Side-chain requirements of a minibinder against a winged helix protein

The target is a winged helix DNA-binding domain-containing protein from Actinomycetes.

Target sequence: MYPGFDEVIHPQPRLSIMALLAAADWAEFGFIRDSVGLSDSALSKHLSTLEQAAYVTIRKTNTGRRRTTDLRLTRQGRAAFDAHVSALQALIAAARTPPEGEPPPGS

Starting binder sequence: MSFFEKLVRRLSEVKEQLTDERERRFLQGLKVFLEVRAARGEEDAEEIKRVALEFFRRHGPDSPELRELVESIRAS

This is the structural model for those sequences.
Amino acid sequence: MYPGFDEVIHPQPRLSIMALLAAADWAEFGFIRDSVGLSDSALSKHLSTLEQAAYVTIRKTNTGRRRTTDLRLTRQGRAAFDAHVSALQALIAAARTPPEGEPPPGS
Amino acid sequence: MSFFEKLVRRLSEVKEQLTDERERRFLQGLKVFLEVRAARGEEDAEEIKRVALEFFRRHGPDSPELRELVESIRAS
């Protein structure tokens, strides 16, 4: 496993959620759901996983007419996202260049 | 070169020229988000364009550099 590779972030639904929040700083639940293409229940489960990892905070607000749920990256979540993206880039780069003078694994 | 590949290249090029960290983070996050979509086979040019413009509209920092980028995306 490459340094910084994060199995909590790697599954496509959670990687998409993290990337969206990295771009947006915060976003409402409905926007995330529609942008990533998940059901309410599937998104809630993924957000719970990210919250338990301390990568996002969930803030519920009652404005009298409706409840809103806002998601935001924590500082730890932002750092973990950046590290994971770097690890993916290193993995892809290694997969492209193994033949140049480098022996096969186990040589 | 596909519209997706051209857009991601442009996002990367603009990001490297920016000094504002909020703008750089926005472009990096948008780039990765679009790359994950493409990995799922969602590379239709009009859909990619729509998604990118919605991200800018909703959450994009307001700056001359990003506004210029948005205009070029609309025109393409």

All structures and effects on binding are computed rather than measured, and may be mistaken.

The starting design serves as the parent until a mutant outranks it. The first mutation is V to L at position 32, in binder helix 2, where valine touches target L15, A19, F81 and V85. Predicted binding is much weaker. Leucine retains only A19 and F81, suggesting that it fits this hydrophobic patch less well than the compact valine.

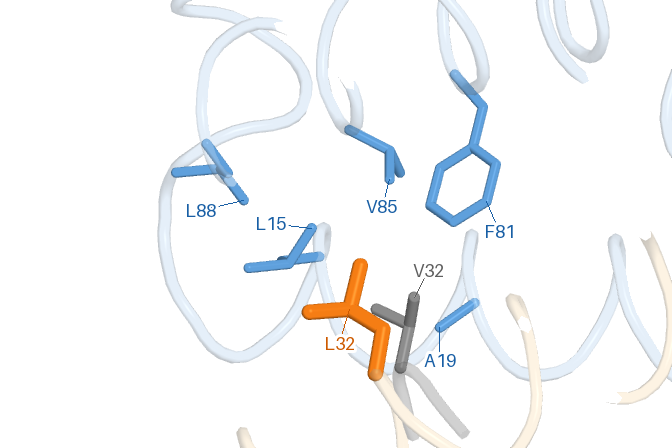
V to L at position 32 beside target L15, A19, F81 and V85, with the old side chain gray, the new one orange and target residues blue. Only one of the repeated predictions is pictured each time, with dashes for its possible hydrogen bonds; the discussion ignores those that don't recur across predictions.

One turn along, V to H at position 36 replaces a valine lying against target Q12 and L15. The mutant ranks far lower. It cannot be placed reliably on the target, so a poor fit of the larger, polar ring is only a conjecture.

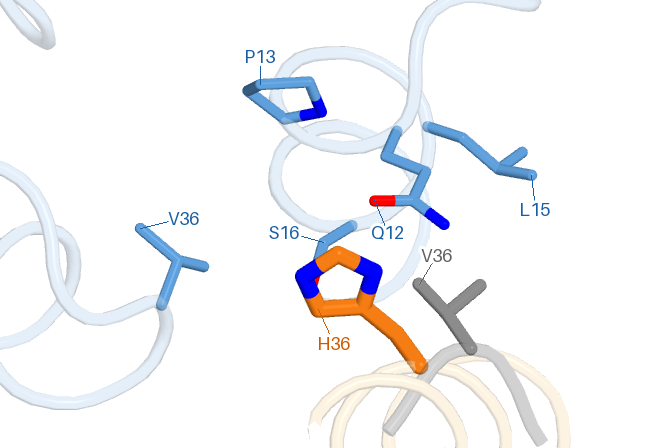
V to H at position 36, with target Q12, L15 and S16.

V to L at position 36 offers target Q12 and L15 a longer hydrophobic neighbour. The modelled interface deteriorates sharply. Leucine touches target L15 and S16 and forms a backbone hydrogen bond with Q12, none of which explains the loss. Both replacements exceed valine in size, so space may be limiting.

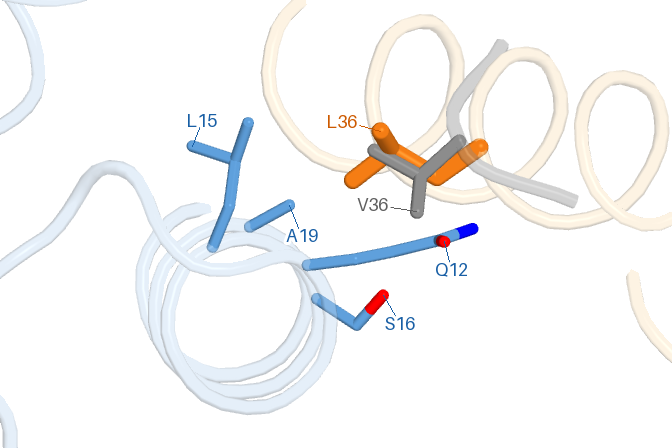
V to L at position 36, with target Q12, L15 and S16.

F to L at position 26 removes a helix 2 ring that rests on target A23. Predicted binding is greatly reduced. Leucine only grazes that alanine, probably lacking the reach and breadth to cover it.

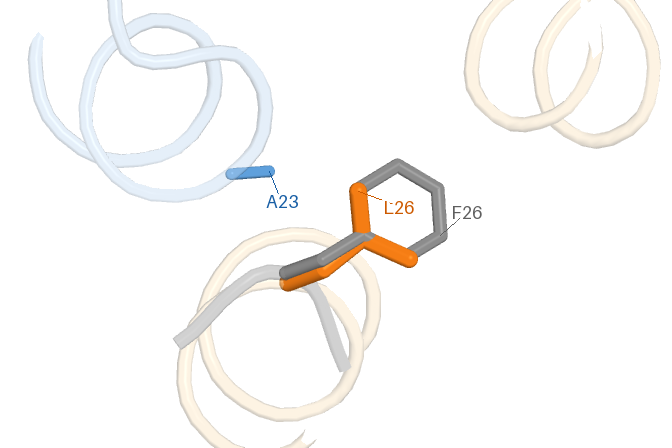
F to L at position 26, with target A23.

Binder F33, in the same helix, contacts target S16, L20 and S35. F to H at position 33 is predicted to be very damaging. No dependable binding geometry emerges, although a polar ring is plausibly a poor partner for the hydrophobic L20.

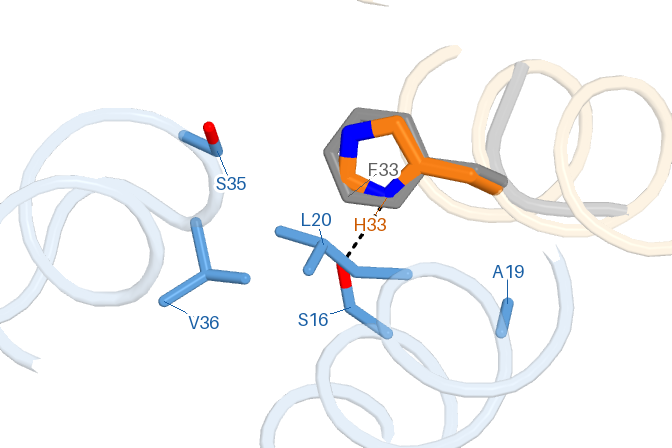
F to H at position 33, with target S16, L20 and S35.

In helix 3, R to W at position 58 replaces an arginine lying along target F31. This mutant ranks far below the parent. Tryptophan makes no persistent contact with the target, perhaps because its rigid ring cannot follow the arginine's path in this parent.

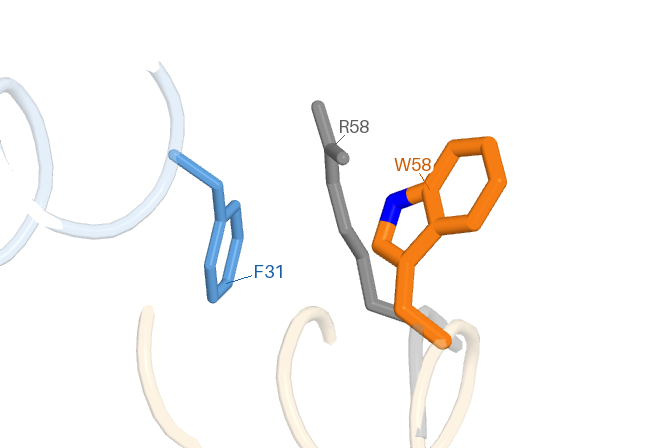
R to W at position 58, with target F31.

Q to F at position 28 changes a helix 2 glutamine that only brushes target V85. Predicted binding is stronger, and the mutant becomes the parent. The ring settles against target F81 and V85, probably burying more of the hydrophobic patch that binder V32 already touches.

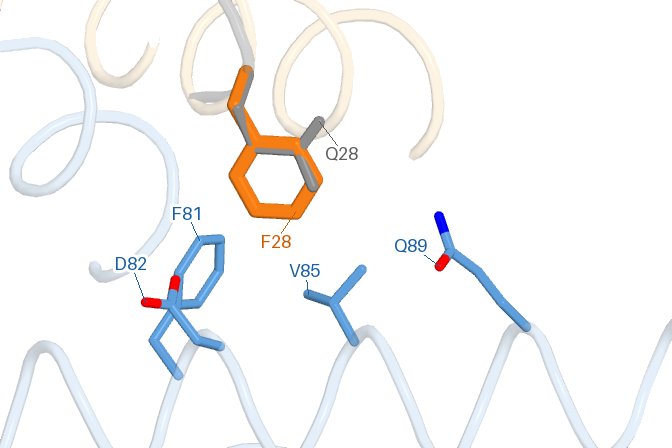
Q to F at position 28, with target F81 and V85.

E to A at position 68 removes a helix 4 charge with no lasting target contact. Predicted binding is essentially unchanged, and the parent is kept. Alanine also has no partner, as expected of a position away from the interface.

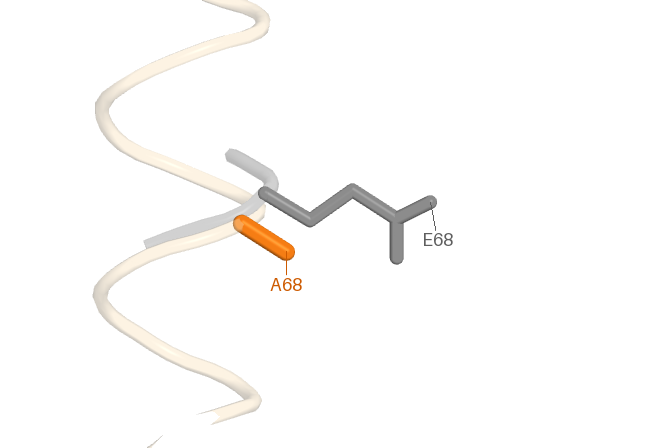
E to A at position 68, with no target residue close enough to show.

H to L at position 59 alters a helix 3 residue that touches target A24, A27 and F31 and hydrogen bonds to the backbone of target W26. The modelled interface improves, and this mutant, carrying F28 and L59, becomes the parent. Leucine gives up the hydrogen bond and sits among target L20, A24 and F31, a nonpolar group that probably suits it better. New contacts elsewhere may contribute: binder R22 hydrogen bonds to the target A23 backbone, binder E54 meets target F31, and binder R58 forms a salt bridge with target E28.

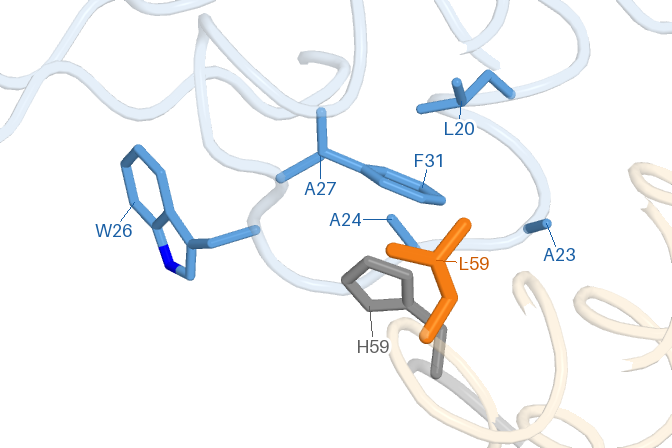
H to L at position 59, with target L20, A24, W26 and F31.

R to M at position 58 removes the charge paired with target E28 from a side chain that also touches target F31. The mutation is predicted to be tolerated, but is not carried forward. Methionine keeps the F31 contact, which suggests that the salt bridge adds little.

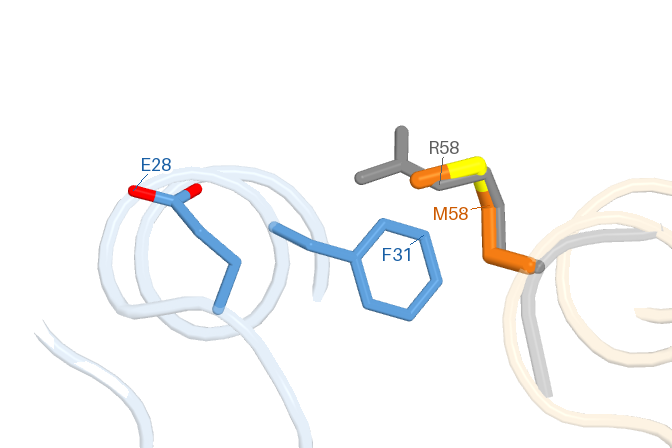
R to M at position 58, with target E28 and F31.

Binder E54, a turn earlier in helix 3, also leans on target F31. With E to M at position 54, predicted binding is about the same and the parent stands. Methionine preserves the contact, so charge seems unimportant here. The salt bridges of binder R22 and R58 disappear without evident net cost.

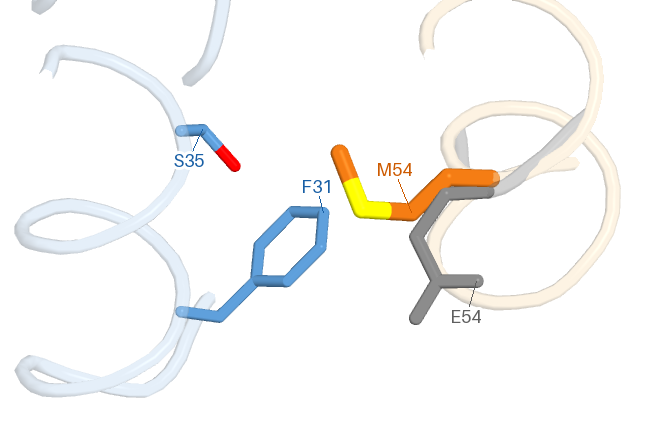
E to M at position 54, with target F31 and S35.

F to Y at position 28 adds a hydroxyl to the ring contacting target F81 and V85. The mutant ranks about level with the parent, which is retained. Tyrosine loses V85 but keeps F81, so an aromatic ring against F81 may be what counts.

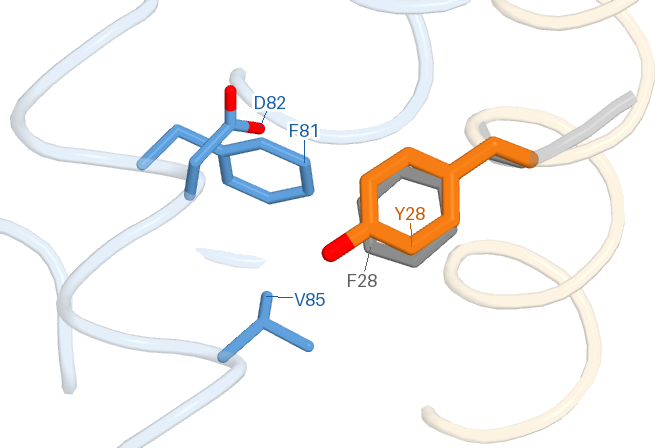
F to Y at position 28, with target F81, D82 and V85.

F to Y at position 33 makes the same addition to a ring now touching target S16, A19, L20 and S35. The modelled interface deteriorates severely. Tyrosine keeps L20 and hydrogen bonds to the S35 backbone but loses S16 and A19, while binder L59 parts from target L20 and A24. Accommodating the hydroxyl probably disturbs the packing, and the histidine result likewise points to a preference for a nonpolar ring.

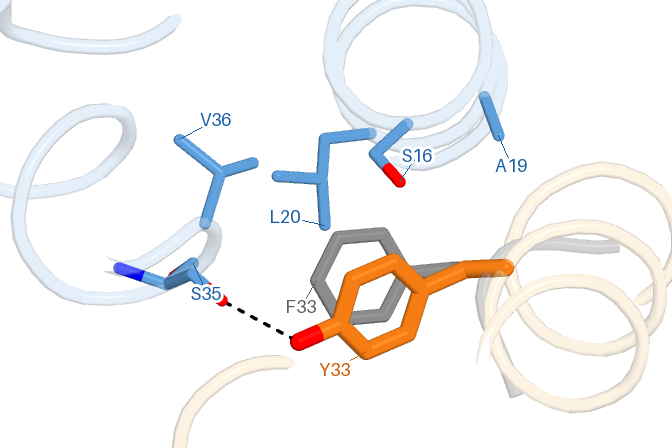
F to Y at position 33, with target S16, A19, L20 and S35.

G to A at position 29 adds a methyl group where helix 2 skims target A19, A22 and A23. Predicted binding is far weaker. Alanine touches A22 and A23, but binder F28 loses target F81 and binder L59 loses target L20. The methyl may act as a wedge where glycine lets the helices approach closely.

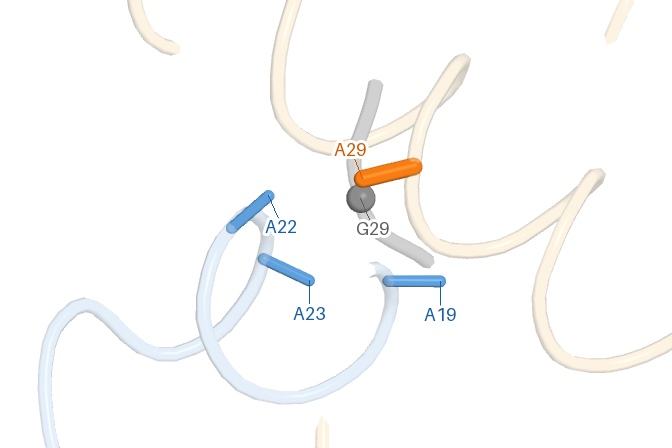
G to A at position 29, with target A19, A22 and A23.

V to F at position 51 enlarges a helix 3 residue with no consistent target partner. The mutant ranks lower. The new ring reaches target S35 while binder F55 loses target F31, apparently an unfavourable exchange.

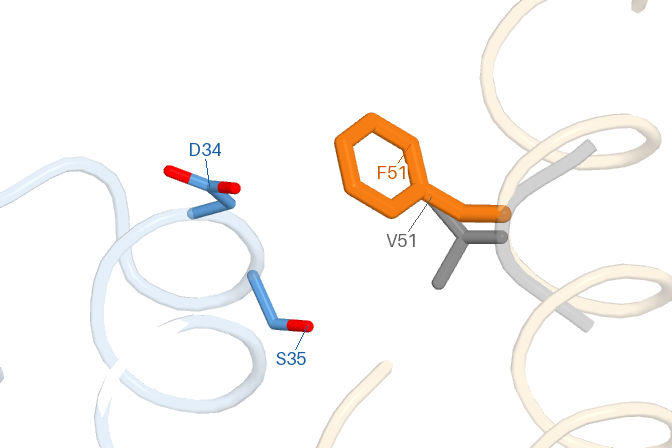
V to F at position 51, with target D34 and S35.

Binder R25, in helix 2, forms a salt bridge with target D25 and lies against target R78 despite their like charges. R to V at position 25 is predicted to be highly damaging. The mutant's placement is too uncertain for contacts to be assigned, but valine presumably lacks the length and charge to engage these partners.

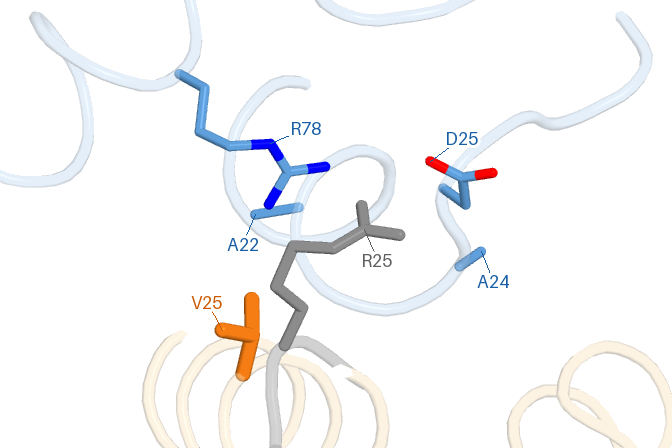
R to V at position 25, with target D25 and R78.

R to W at position 58 recurs in the current parent, where arginine contacts target E28 and F31. This time predicted binding is roughly unchanged, and arginine is kept. Tryptophan loses the salt bridge but now rests against F31. The intervening mutations, perhaps the adjacent binder L59, may permit a contact that was absent before.

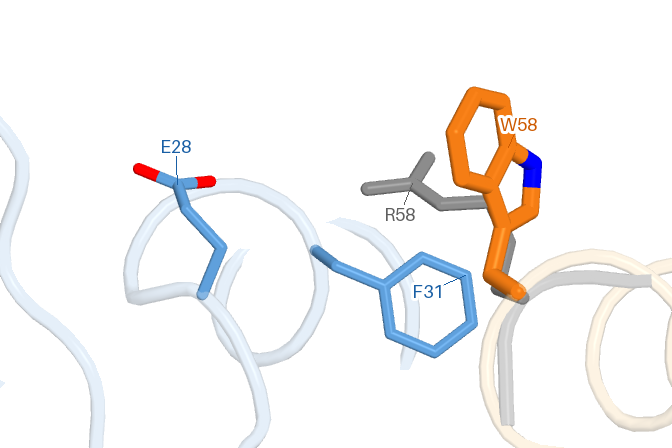
R to W at position 58, with target E28 and F31.

K to E at position 31 reverses the charge of a helix 2 lysine in marginal contact with target Q89. The modelled interface holds about steady, and the mutation is not adopted. Glutamate finds no stable partner, consistent with a peripheral position.

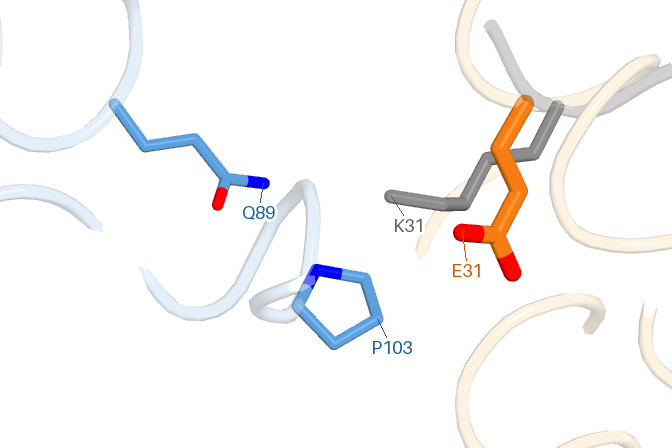
K to E at position 31, with target Q89 and P103.

F to L at position 55 shrinks a helix 3 side chain set against target L20, A23 and F31. Predicted binding is sharply reduced. Leucine keeps L20 and F31 and exchanges A23 for target A24, while binder R22 loses its hydrogen bond and salt bridge and binder F33 loses target S16. The full ring may be needed to seat both binder helices.

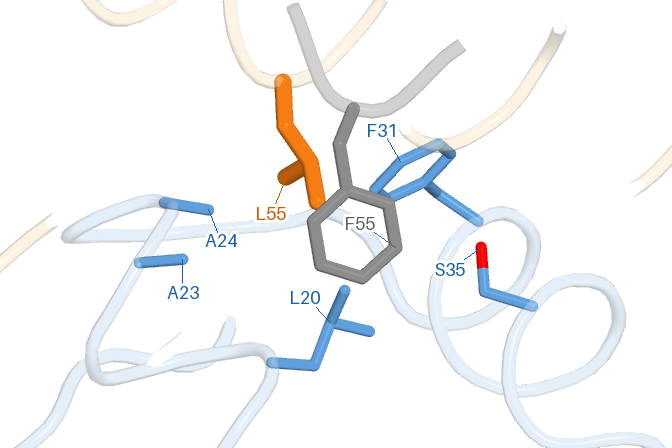
F to L at position 55, with target L20, A23, A24 and F31.

The best design combines Q to F at position 28 with H to L at position 59. It ranks far higher than the starting design, and its interface is predicted with confidence.

Final binder sequence: MSFFEKLVRRLSEVKEQLTDERERRFLFGLKVFLEVRAARGEEDAEEIKRVALEFFRRLGPDSPELRELVESIRAS

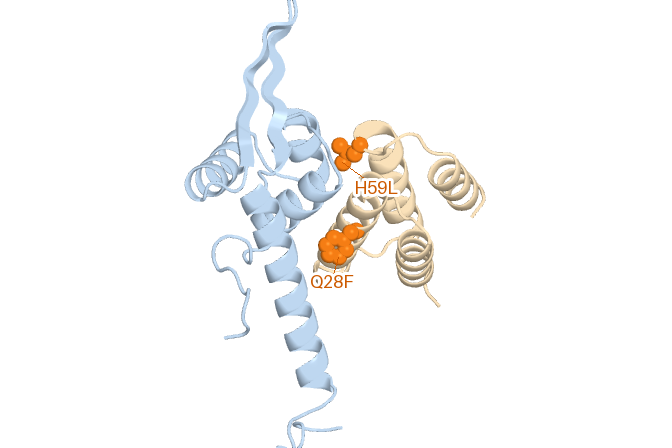
The final complex, with the target pale blue, the binder pale orange and the mutated binder side chains F28 and L59 as orange spheres.

Against this target, the predictions favour closely fitted hydrophobic side chains on two binder helices. Helix 2 does best with an aromatic residue at position 28 against target F81, compact valines at 32 and 36, phenylalanines at 26 and 33, and glycine at 29 opposite the target's alanines. Arginine is favoured at 25, beside target D25. Helix 3 does best with phenylalanine at 55 and leucine at 59, together covering target L20 and F31.

Binder positions 31, 54 and 68 accept the replacements tried, as does 58 once F28 and L59 are present. The predictions argue against added bulk at 29, 32, 36 and 51, more polar rings at 33, leucine in place of the rings at 26 and 55, and a short nonpolar residue at 25. The predicted gains come from replacing polar side chains next to the target's hydrophobic patches with nonpolar ones that extend the existing packing.